Mutations in an antibody Fv modelled against a GYD domain-containing protein

The target, a GYD domain-containing protein from Actinomycetes or one domain of it, has the sequence: MPAEVHAVGVIRMAVVHAALGGEQKEDSDRSDYRDVGERRTPMPKYLFRVKLTVDGLKGLLKEGAAARREVVERMVQSLDGRLESIYWAFGEDDVYVTVEMPDNTSAAAMGLVTSAAGGVRTSTVVLLTPEEIDEAVRRQVEYRAPGA

The starting Fv, with its heavy (HC) and light (LC) variable domains, is: VH: EVKLHQSGAELVNPGASVKISCKAPGYSYIGDLMEWVKQRPGHGLEWIGEIFIALGKTNYNEKFKDKATFTADTSSNTAYMQLSSLTSDDSAVYYCAKDVFMYWGQGTTVTVSS VL: DIELTQSPSSMYASLGERVTITCKASQDIKNRLNWFQQKPGKSPKTLIYHASLRKDGVPSRFSGSGSGQDYSLIISSLEFEDMGIYYCLQGYNRPLTFGGGTKLELK

Predicted complex (target, then binder):
């Protein structure tokens, strides 16, 4: 396949997991299952790749990271989603957040609101389950390389 | 240290409205969540509701949904709570708190004259 | 609504004493429990969040424990400045609810 094939970007996934052992102990059920009486419903998953602006970094240095997890969880819940994990990182991005959201509009709202506050810039990656990838593999796709 | 600044004490007539402000430092978070709490002498603490300042999304305690209205000014990182149709039961100290109660304002005393 | 029952409602304790205050929830709240201290005429001050995590600047004599429905705030060695009223709060389900408070007085 020519270098213009774009499948690589779809399969690239950041490894993210819950930082707090207590949270993992609390979430003893399956990852997309909620314990608060809501009907069990598979939701799309998203990875938010977050870069702190100068103002965002100043806020982190002043207030720390510990409370930020709680705020992010409440924000995701207010959009009818579930926070799966949040980690601060060394590298090209500063924070990685994985969430389950009802739809693309809810995920977009989270990205827009957080960016509009001015402390972060985000990019959003749609994550696919193994089952969704298996469905993609079963589909037939025809591709003709440029100049072929 | 995060400092929340609430507007000053209010003495108001029954049936009137009052609007309380709560200004947070604008340190450009992943969005700010402001909680509102009522405390009457000897009555503990009651959650009124919350607002995500940048989003404007609100969640109200059903008990207060016809009493309180939340708004926000994203540019100044200020949340507002308006209390309407005031009665003596609304005389209390009202607190704002930021980030799931990690930081508290100094309180605003509302006194409804009888 | 999730009810939080604090015990005791008030207590006297001596300096240096280990103090335990409990908060029982009417259902599993998945460690979404905060503890606050309020001194007379002052706003509440957060001590513990997420059941067991101590907020920066809070003295190490304060700790939180528990899970499910049963939570405790522990002061390992009481100091004079620890007098006041202590509240728990659950942040698991709306409406958020507070415990009734525990008044701690020096014996």
């Amino acid at each position: 396949m020519p270098a213009e094939v774009h499948a690589v970007g779809v399969i690239r996934m950041a490894v993210v997991h819950a930082a707090l052992g207590g949270e993992q102990k609390e979430d003893s059920d399956r990852s997309d299952y909620r314990d608060v009486g809501e009907r069990r419903t598979p939701m799309p998953k998203y990875l938010f790749r977050v870069k702190l602006t100068v103002d965002g970094l100043k806020g982190l240095l002043k207030e720390g990271a510990a409370a930020r997890r709680e705020v992010v969880e409440r924000m995701v819940q207010s959009l009818d989603g579930r926070l799966e994990s949040i980690y601060w990182a060394f590298g090209e991005d500063d924070v990685y957040v994985t969430v389950e959201m009802p739809d693309n509009t809810s995920a977009a709202a989270m990205g827009l609101v957080t960016s509009a506050a001015g402390g972060v810039r985000t990019s959003t990656v749609v994550l696919l389950t193994p089952e969704e990838i298996d469905e993609a593999v079963r589909r037939q796709v025809e591709y003709r390389a440029p100049g072929a | 240290e995060v400092k929340l600044h609430q507007s000053g004490a209010e003495l108001v007539n029954p049936g009137a409205s009052v609007k309380i402000s709560c200004k947070a430092p604008g340190y450009s978070y992943i969005g700010d969540l402001m909680e509102w709490v009522k405390q009457r002498p000897g009555h503990g603490l009651e959650w009124i509701g919350e607002i995500f300042i940048a989003l404007g999304k609100t969640n109200y305690n059903e008990k207060f949904k016809d009493k309180a209205t939340f708004t926000a000014d994203t540019s100044s990182n200020t949340a507002y709570m308006q209390l309407s149709s005031l009665t003596s039961d609304d005389s209390a100290v009202y607190y704002c708190a930021k980030d799931v109660f990690m930081y508290w304002g100094q309180g605003t005393t509302v006194t409804v004259s009888s | 609504d999730i009810e939080l029952t604090q015990s005791p409602s008030s207590m006297y304790a001596s300096l240096g004493e280990r103090v335990t205050i409990t908060c029982k929830a009417s259902q599993d709240i998945k460690n979404r429990l905060n503890w606050f201290q309020q001194k007379p005429g002052k706003s509440p001050k957060t001590l513990i969040y997420h059941a067991s995590l101590r907020k920066d600047g809070v003295p190490s004599r304060f700790s939180g424990s528990g899970s499910g429905q049963d939570y405790s705030l522990i002061i390992s060695s009481l100091e004079f400045e620890d007098m006041g009223i202590y509240y728990c709060l659950q942040g698991y389900n709306r409406p958020l609810t507070f415990g009734g408070g525990t008044k701690l007085e020096l014996k």

The site is mostly helical. It runs through a charged stretch that includes E63, R68, E70, E73 and R74, with nonpolar side chains such as V71, V72, M75 and V113 also within the antibody's reach. Binder residues always carry the prefix HC or LC, and unprefixed residues belong to the target. Numbering is sequential along each chain and follows no antibody scheme. The structures and binding effects described here may be plausible, but all are computed and none is measured. Each variant is compared with the parent, meaning the best design up to that point.

LC N31R, in CDR-L1, gives a predicted loss. The asparagine has no consistent contact with the target, and the arginine variant cannot be placed with confidence. The mutation adds length and positive charge, but with no contact to lose, the cause is unclear. The starting design remains the parent.

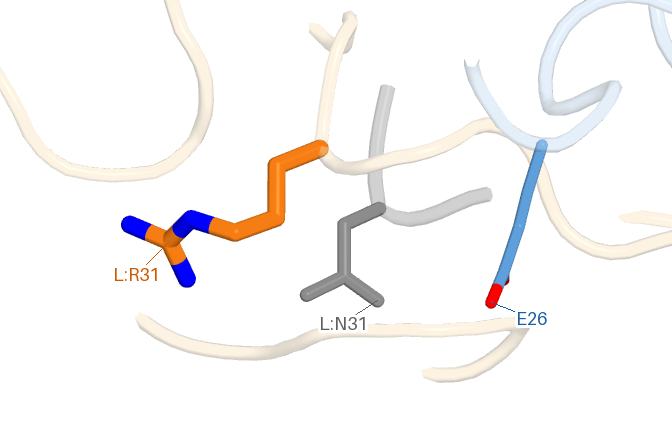
LC N31R near target E26, with the old side chain in gray, the new one in orange and target residues in blue. These views use one predicted model apiece and draw its polar contacts as dashes; the discussion ignores those that don't recur across predictions.

HC L55V, in CDR-H2, is expected to give a weaker binder. The leucine rests against V113, whereas the valine variant yields no reliable model of the complex. Valine is also nonpolar, but it is shorter and branches next to the backbone, so it may fail to reach the same surface. Leucine is retained.

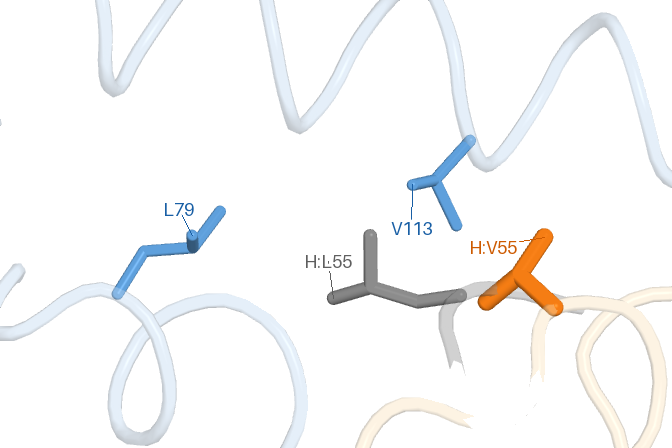
HC L55V with target L79 and V113.

With HC S28A, in CDR-H1, the design ranks worse. The serine only grazes D55, G56, A117 and G119, and the alanine variant has no dependable pose. A small polar group may suit this spot, where glycines leave the target backbone accessible, although such faint contacts do not establish a cause. The mutation is dropped.

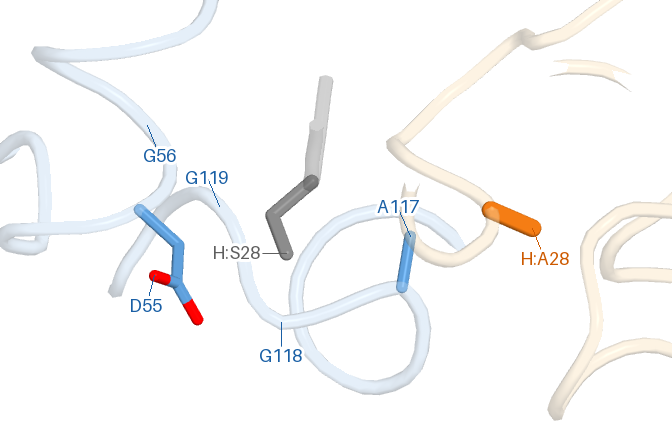
HC S28A, laid onto the parent's pose, with target D55, G56, A117, G118 and G119.

LC P95R, in CDR-L3, produces a predicted gain. Neither side chain holds a lasting contact with the target, but the pose moves. LC R32 now packs against E73 and LC Y49 against E70, and LC R94 no longer sits beside the like-charged R74. Against this, the salt bridge from HC E35 to R74 and the contact of HC K57 with S78 disappear, and HC D32 comes near the acidic E63. The benefit is presumably indirect, perhaps because removing the proline lets the loop settle differently. This variant becomes the parent.

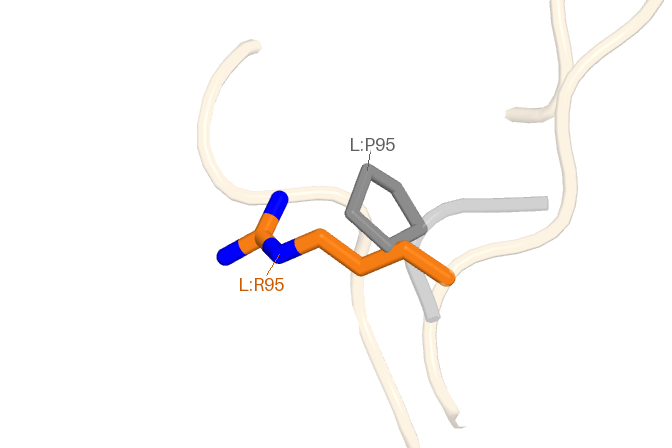
LC P95R, with the old binder laid onto the new pose and no target residue near enough to be drawn.

The framework mutation LC Y49K is predicted to be tolerated, with the ranking about unchanged. The tyrosine lies against A66 and E70, while the lysine gives up A66, stays on E70 and forms a salt bridge with it. Elsewhere, the backbone hydrogen bond from HC G31 to R68 and the packing of LC R32 on E73 are lost. The new charge pair may simply offset these losses, and the parent is kept.

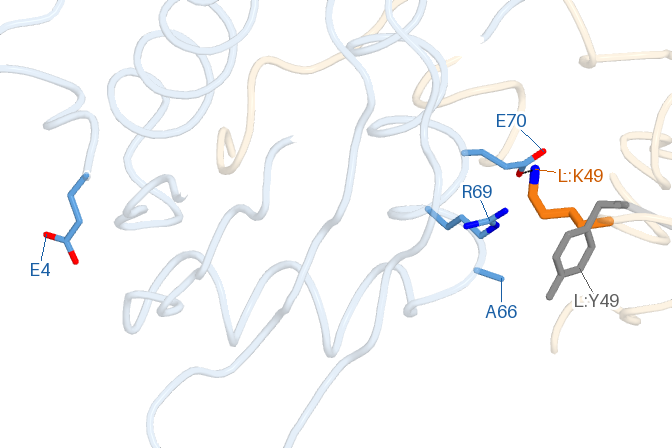
LC Y49K with target E4, A66, R69 and E70.

LC L96F, in CDR-L3, ranks about level with the parent. Both leucine and phenylalanine pack against R74, whose long side chain offers a partly nonpolar surface. The ring appears to fit without adding anything, and the mutation is not carried forward.

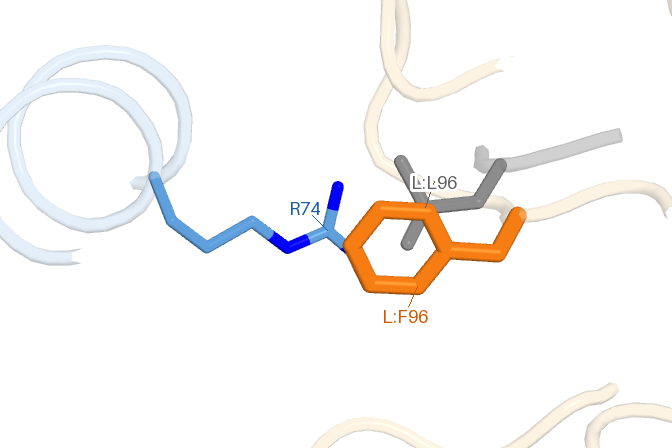
LC L96F with target R74.

HC K98D, at the base of CDR-H3, is predicted to be severely damaging. The lysine forms a salt bridge with E63, although it also lies near the like-charged R68. No trustworthy pose emerges with aspartate. Reversing the charge would remove the bridge and put a carboxylate near E63, which probably outweighs any relief near R68. The lysine stays.

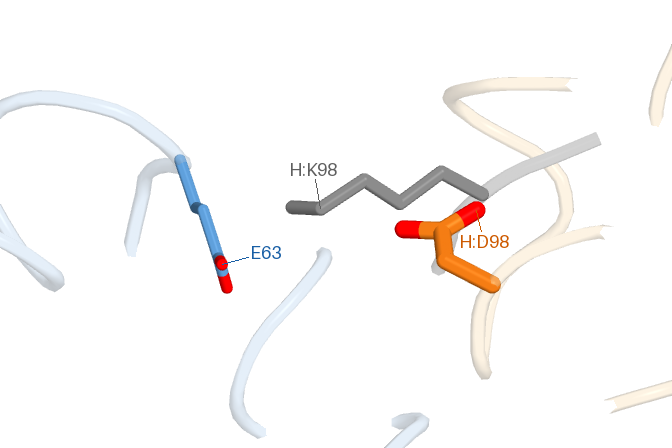
HC K98D with target E63.

HC Y27V, in CDR-H1, is predicted to be neutral. The tyrosine packs against K62 and E63, and the smaller valine makes no persistent contact. That packing therefore seems to contribute little in this parent, which is left as it is.

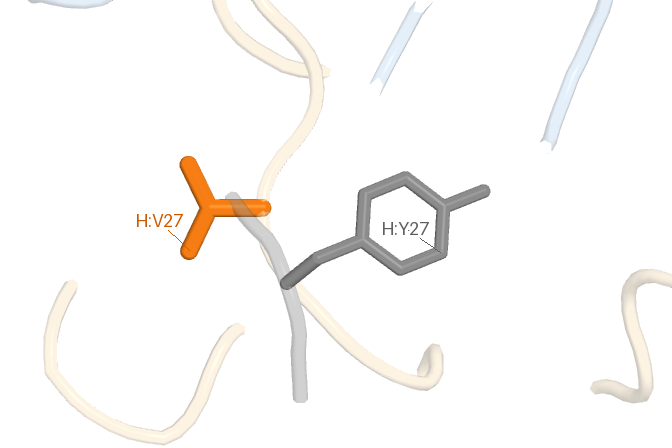
HC Y27V, with the old binder laid onto the new pose and no target residue near enough to be drawn.

LC L96M, in CDR-L3, is a better predicted binder. Methionine packs against R74, as leucine and phenylalanine do, so the visible differences lie elsewhere. HC Y29 gains a hydrogen bond to the G64 backbone, HC I30 meets V72, and HC K57 returns to S78. The light chain gives up the packing of LC R32 on E73 and of LC Y49 on E70, along with a backbone hydrogen bond from LC G91 to Q77. An unbranched, flexible side chain may adapt to R74 better than the other two, letting the heavy chain seat more closely. LC L96M joins LC P95R in the parent.

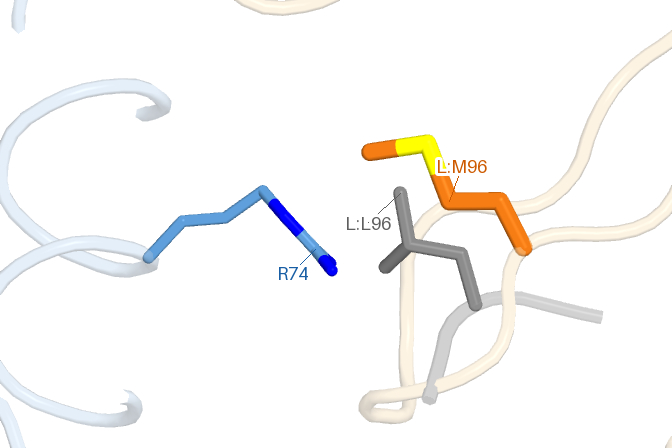
LC L96M with target R74.

For LC R32N, in CDR-L1, the result is a predicted loss. The arginine forms a salt bridge with E73, whereas the short, neutral asparagine only brushes E73 and Q77. HC L33, HC E50 and LC Y49 pick up packing on V71, R74 and E70, respectively. However, HC Y29 leaves L52, HC I30 leaves V72, and HC D32 loses a salt bridge with R68. E73 seems to need a partner with both reach and positive charge, and the arginine is retained.

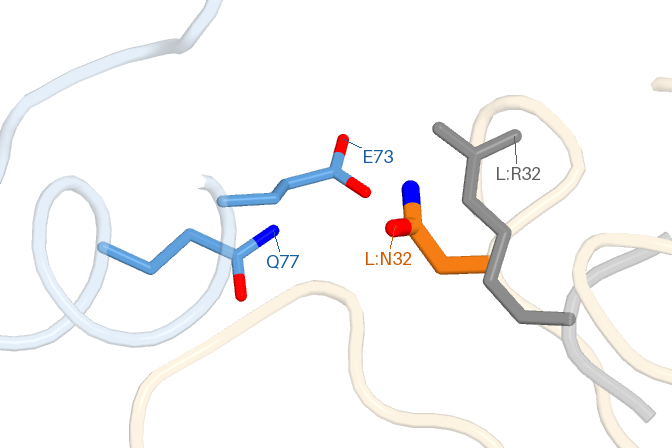
LC R32N with target E73 and Q77.

LC N93W, in CDR-L3, is predicted to be advantageous. The asparagine makes a backbone hydrogen bond to R74, and the tryptophan instead packs against Q77. In CDR-H1, HC S28 gains a hydrogen bond to the A117 backbone, while HC I30 gains packing on L52 and a backbone hydrogen bond to R68. HC Y29 loses contact with L52, and HC V100 with R74. The broad indole ring plausibly covers the glutamine well, though the heavy chain adjustments may also contribute. The mutation is added to the parent.

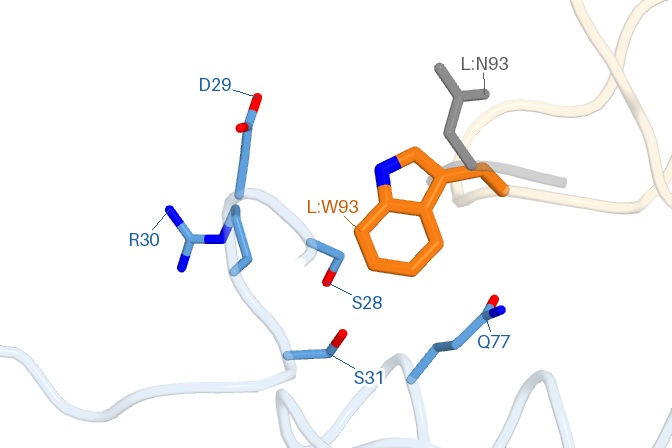
LC N93W with target S28, D29, R30, S31 and Q77.

HC L55D, in CDR-H2, is a much poorer predicted binder. Aspartate still touches V113, but the pose changes. HC Y27 loses its packing on G59 and its hydrogen bond to E63, and HC S28 loses a main-chain hydrogen bond with G56. New packing appears between HC Y29 and G56 and between HC V100 and R74. A carboxylate is costly to bury against valine, and together with HC L55V this suggests that the position needs both the length and the nonpolar character of leucine. The parent is unchanged.

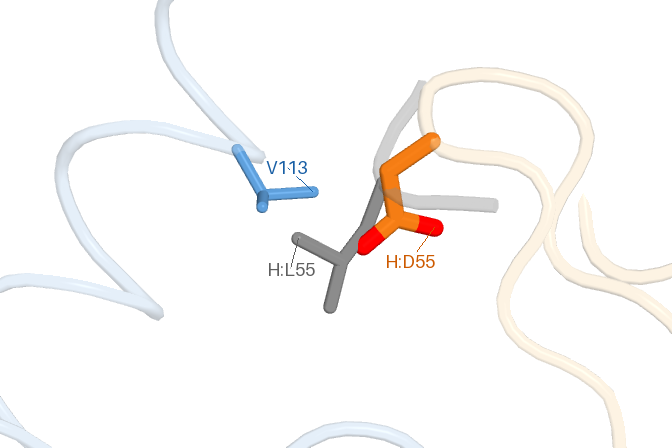
HC L55D with target V113.

HC Y103F, at the end of CDR-H3, ranks worse. Either ring packs against E63, and the deleted hydroxyl has no identified hydrogen bond to the target, so the local contacts do not account for the result. Nearby, HC Y27 loses its packing on D55 and its hydrogen bond to E63, and the main-chain bond between HC S28 and G56 breaks. HC Y29, HC L33 and HC V100 gain packing on L52, V71 and R74, respectively. The hydroxyl may help position CDR-H1 indirectly, and tyrosine is kept.

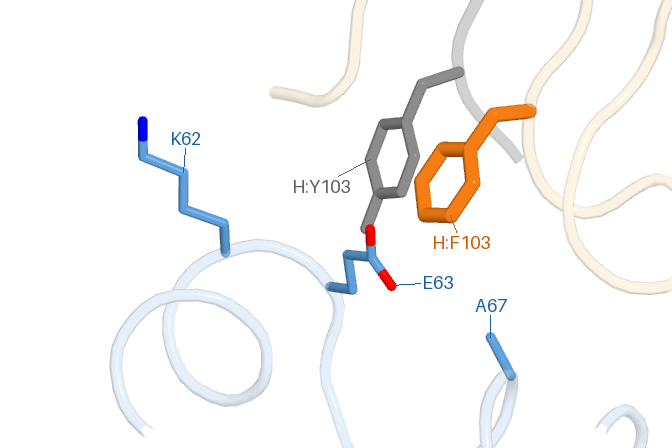
HC Y103F with target K62, E63 and A67.

HC Y29F, in CDR-H1, is expected to be a weaker binder. The tyrosine packs against G59, L60, E63 and R68 and hydrogen bonds to the G64 backbone. Phenylalanine cannot make that bond, and in a displaced pose it lies against L52, R68, V72 and V120. HC I30 picks up V71, M75 and T114, while HC Y27 loses G59, K62 and its hydrogen bond to E63. The hydroxyl appears to hold the loop in register, and the new nonpolar contacts do not seem to replace it. The mutation is not adopted.

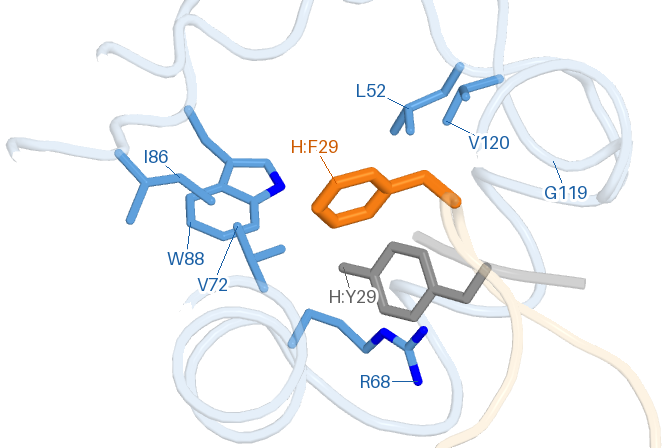
HC Y29F with target L52, R68, V72, I86, W88, G119 and V120.

The best design overall carries LC N93W, LC P95R and LC L96M, all in CDR-L3. It is a far better predicted binder than the starting Fv, although confidence in its modelled interface is only moderate. Its sequence is: VH: EVKLHQSGAELVNPGASVKISCKAPGYSYIGDLMEWVKQRPGHGLEWIGEIFIALGKTNYNEKFKDKATFTADTSSNTAYMQLSSLTSDDSAVYYCAKDVFMYWGQGTTVTVSS VL: DIELTQSPSSMYASLGERVTITCKASQDIKNRLNWFQQKPGKSPKTLIYHASLRKDGVPSRFSGSGSGQDYSLIISSLEFEDMGIYYCLQGYWRRMTFGGGTKLELK

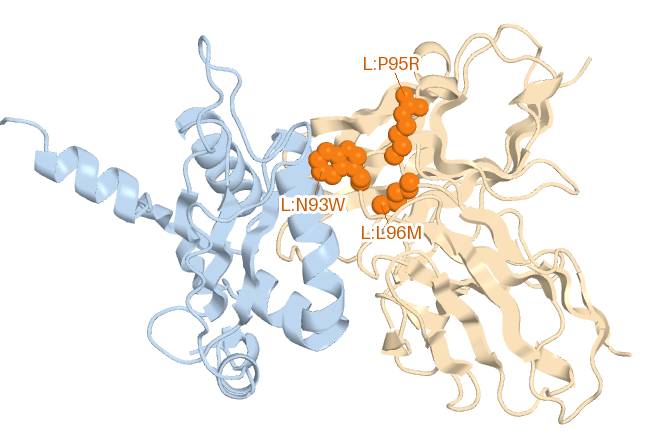
The final complex, with the target in pale blue, the binder in pale orange and the side chains that differ from the start as orange spheres.

Against this target, the predictions favor long, positive side chains opposite the helix's glutamates, with HC K98 on E63 and LC R32 on E73. They also favor a leucine at HC 55 against V113, a serine at HC 28, and tyrosines at HC 29 and HC 103, with the hydroxyl of HC Y29 reaching the G64 backbone. The model further pairs HC D32 and HC D99 with R68, HC E50 with R74 and LC R94 with D80, and packs HC I30 against L52, V72 and V120, although no variant tests these residues.

In CDR-L3, the predictions favor a large aromatic at LC 93 over Q77, a flexible nonpolar side chain at LC 96 against R74, and arginine over proline at LC 95, apparently for an indirect reason. HC 27 and LC 49 each tolerate the substitution tried, without predicted benefit. The changes to avoid, on these predictions, are an acid at HC 98, a shorter or acidic residue at HC 55, a short neutral residue at LC 32, arginine at LC 31, and removal of the hydroxyl from HC S28, HC Y29 or HC Y103.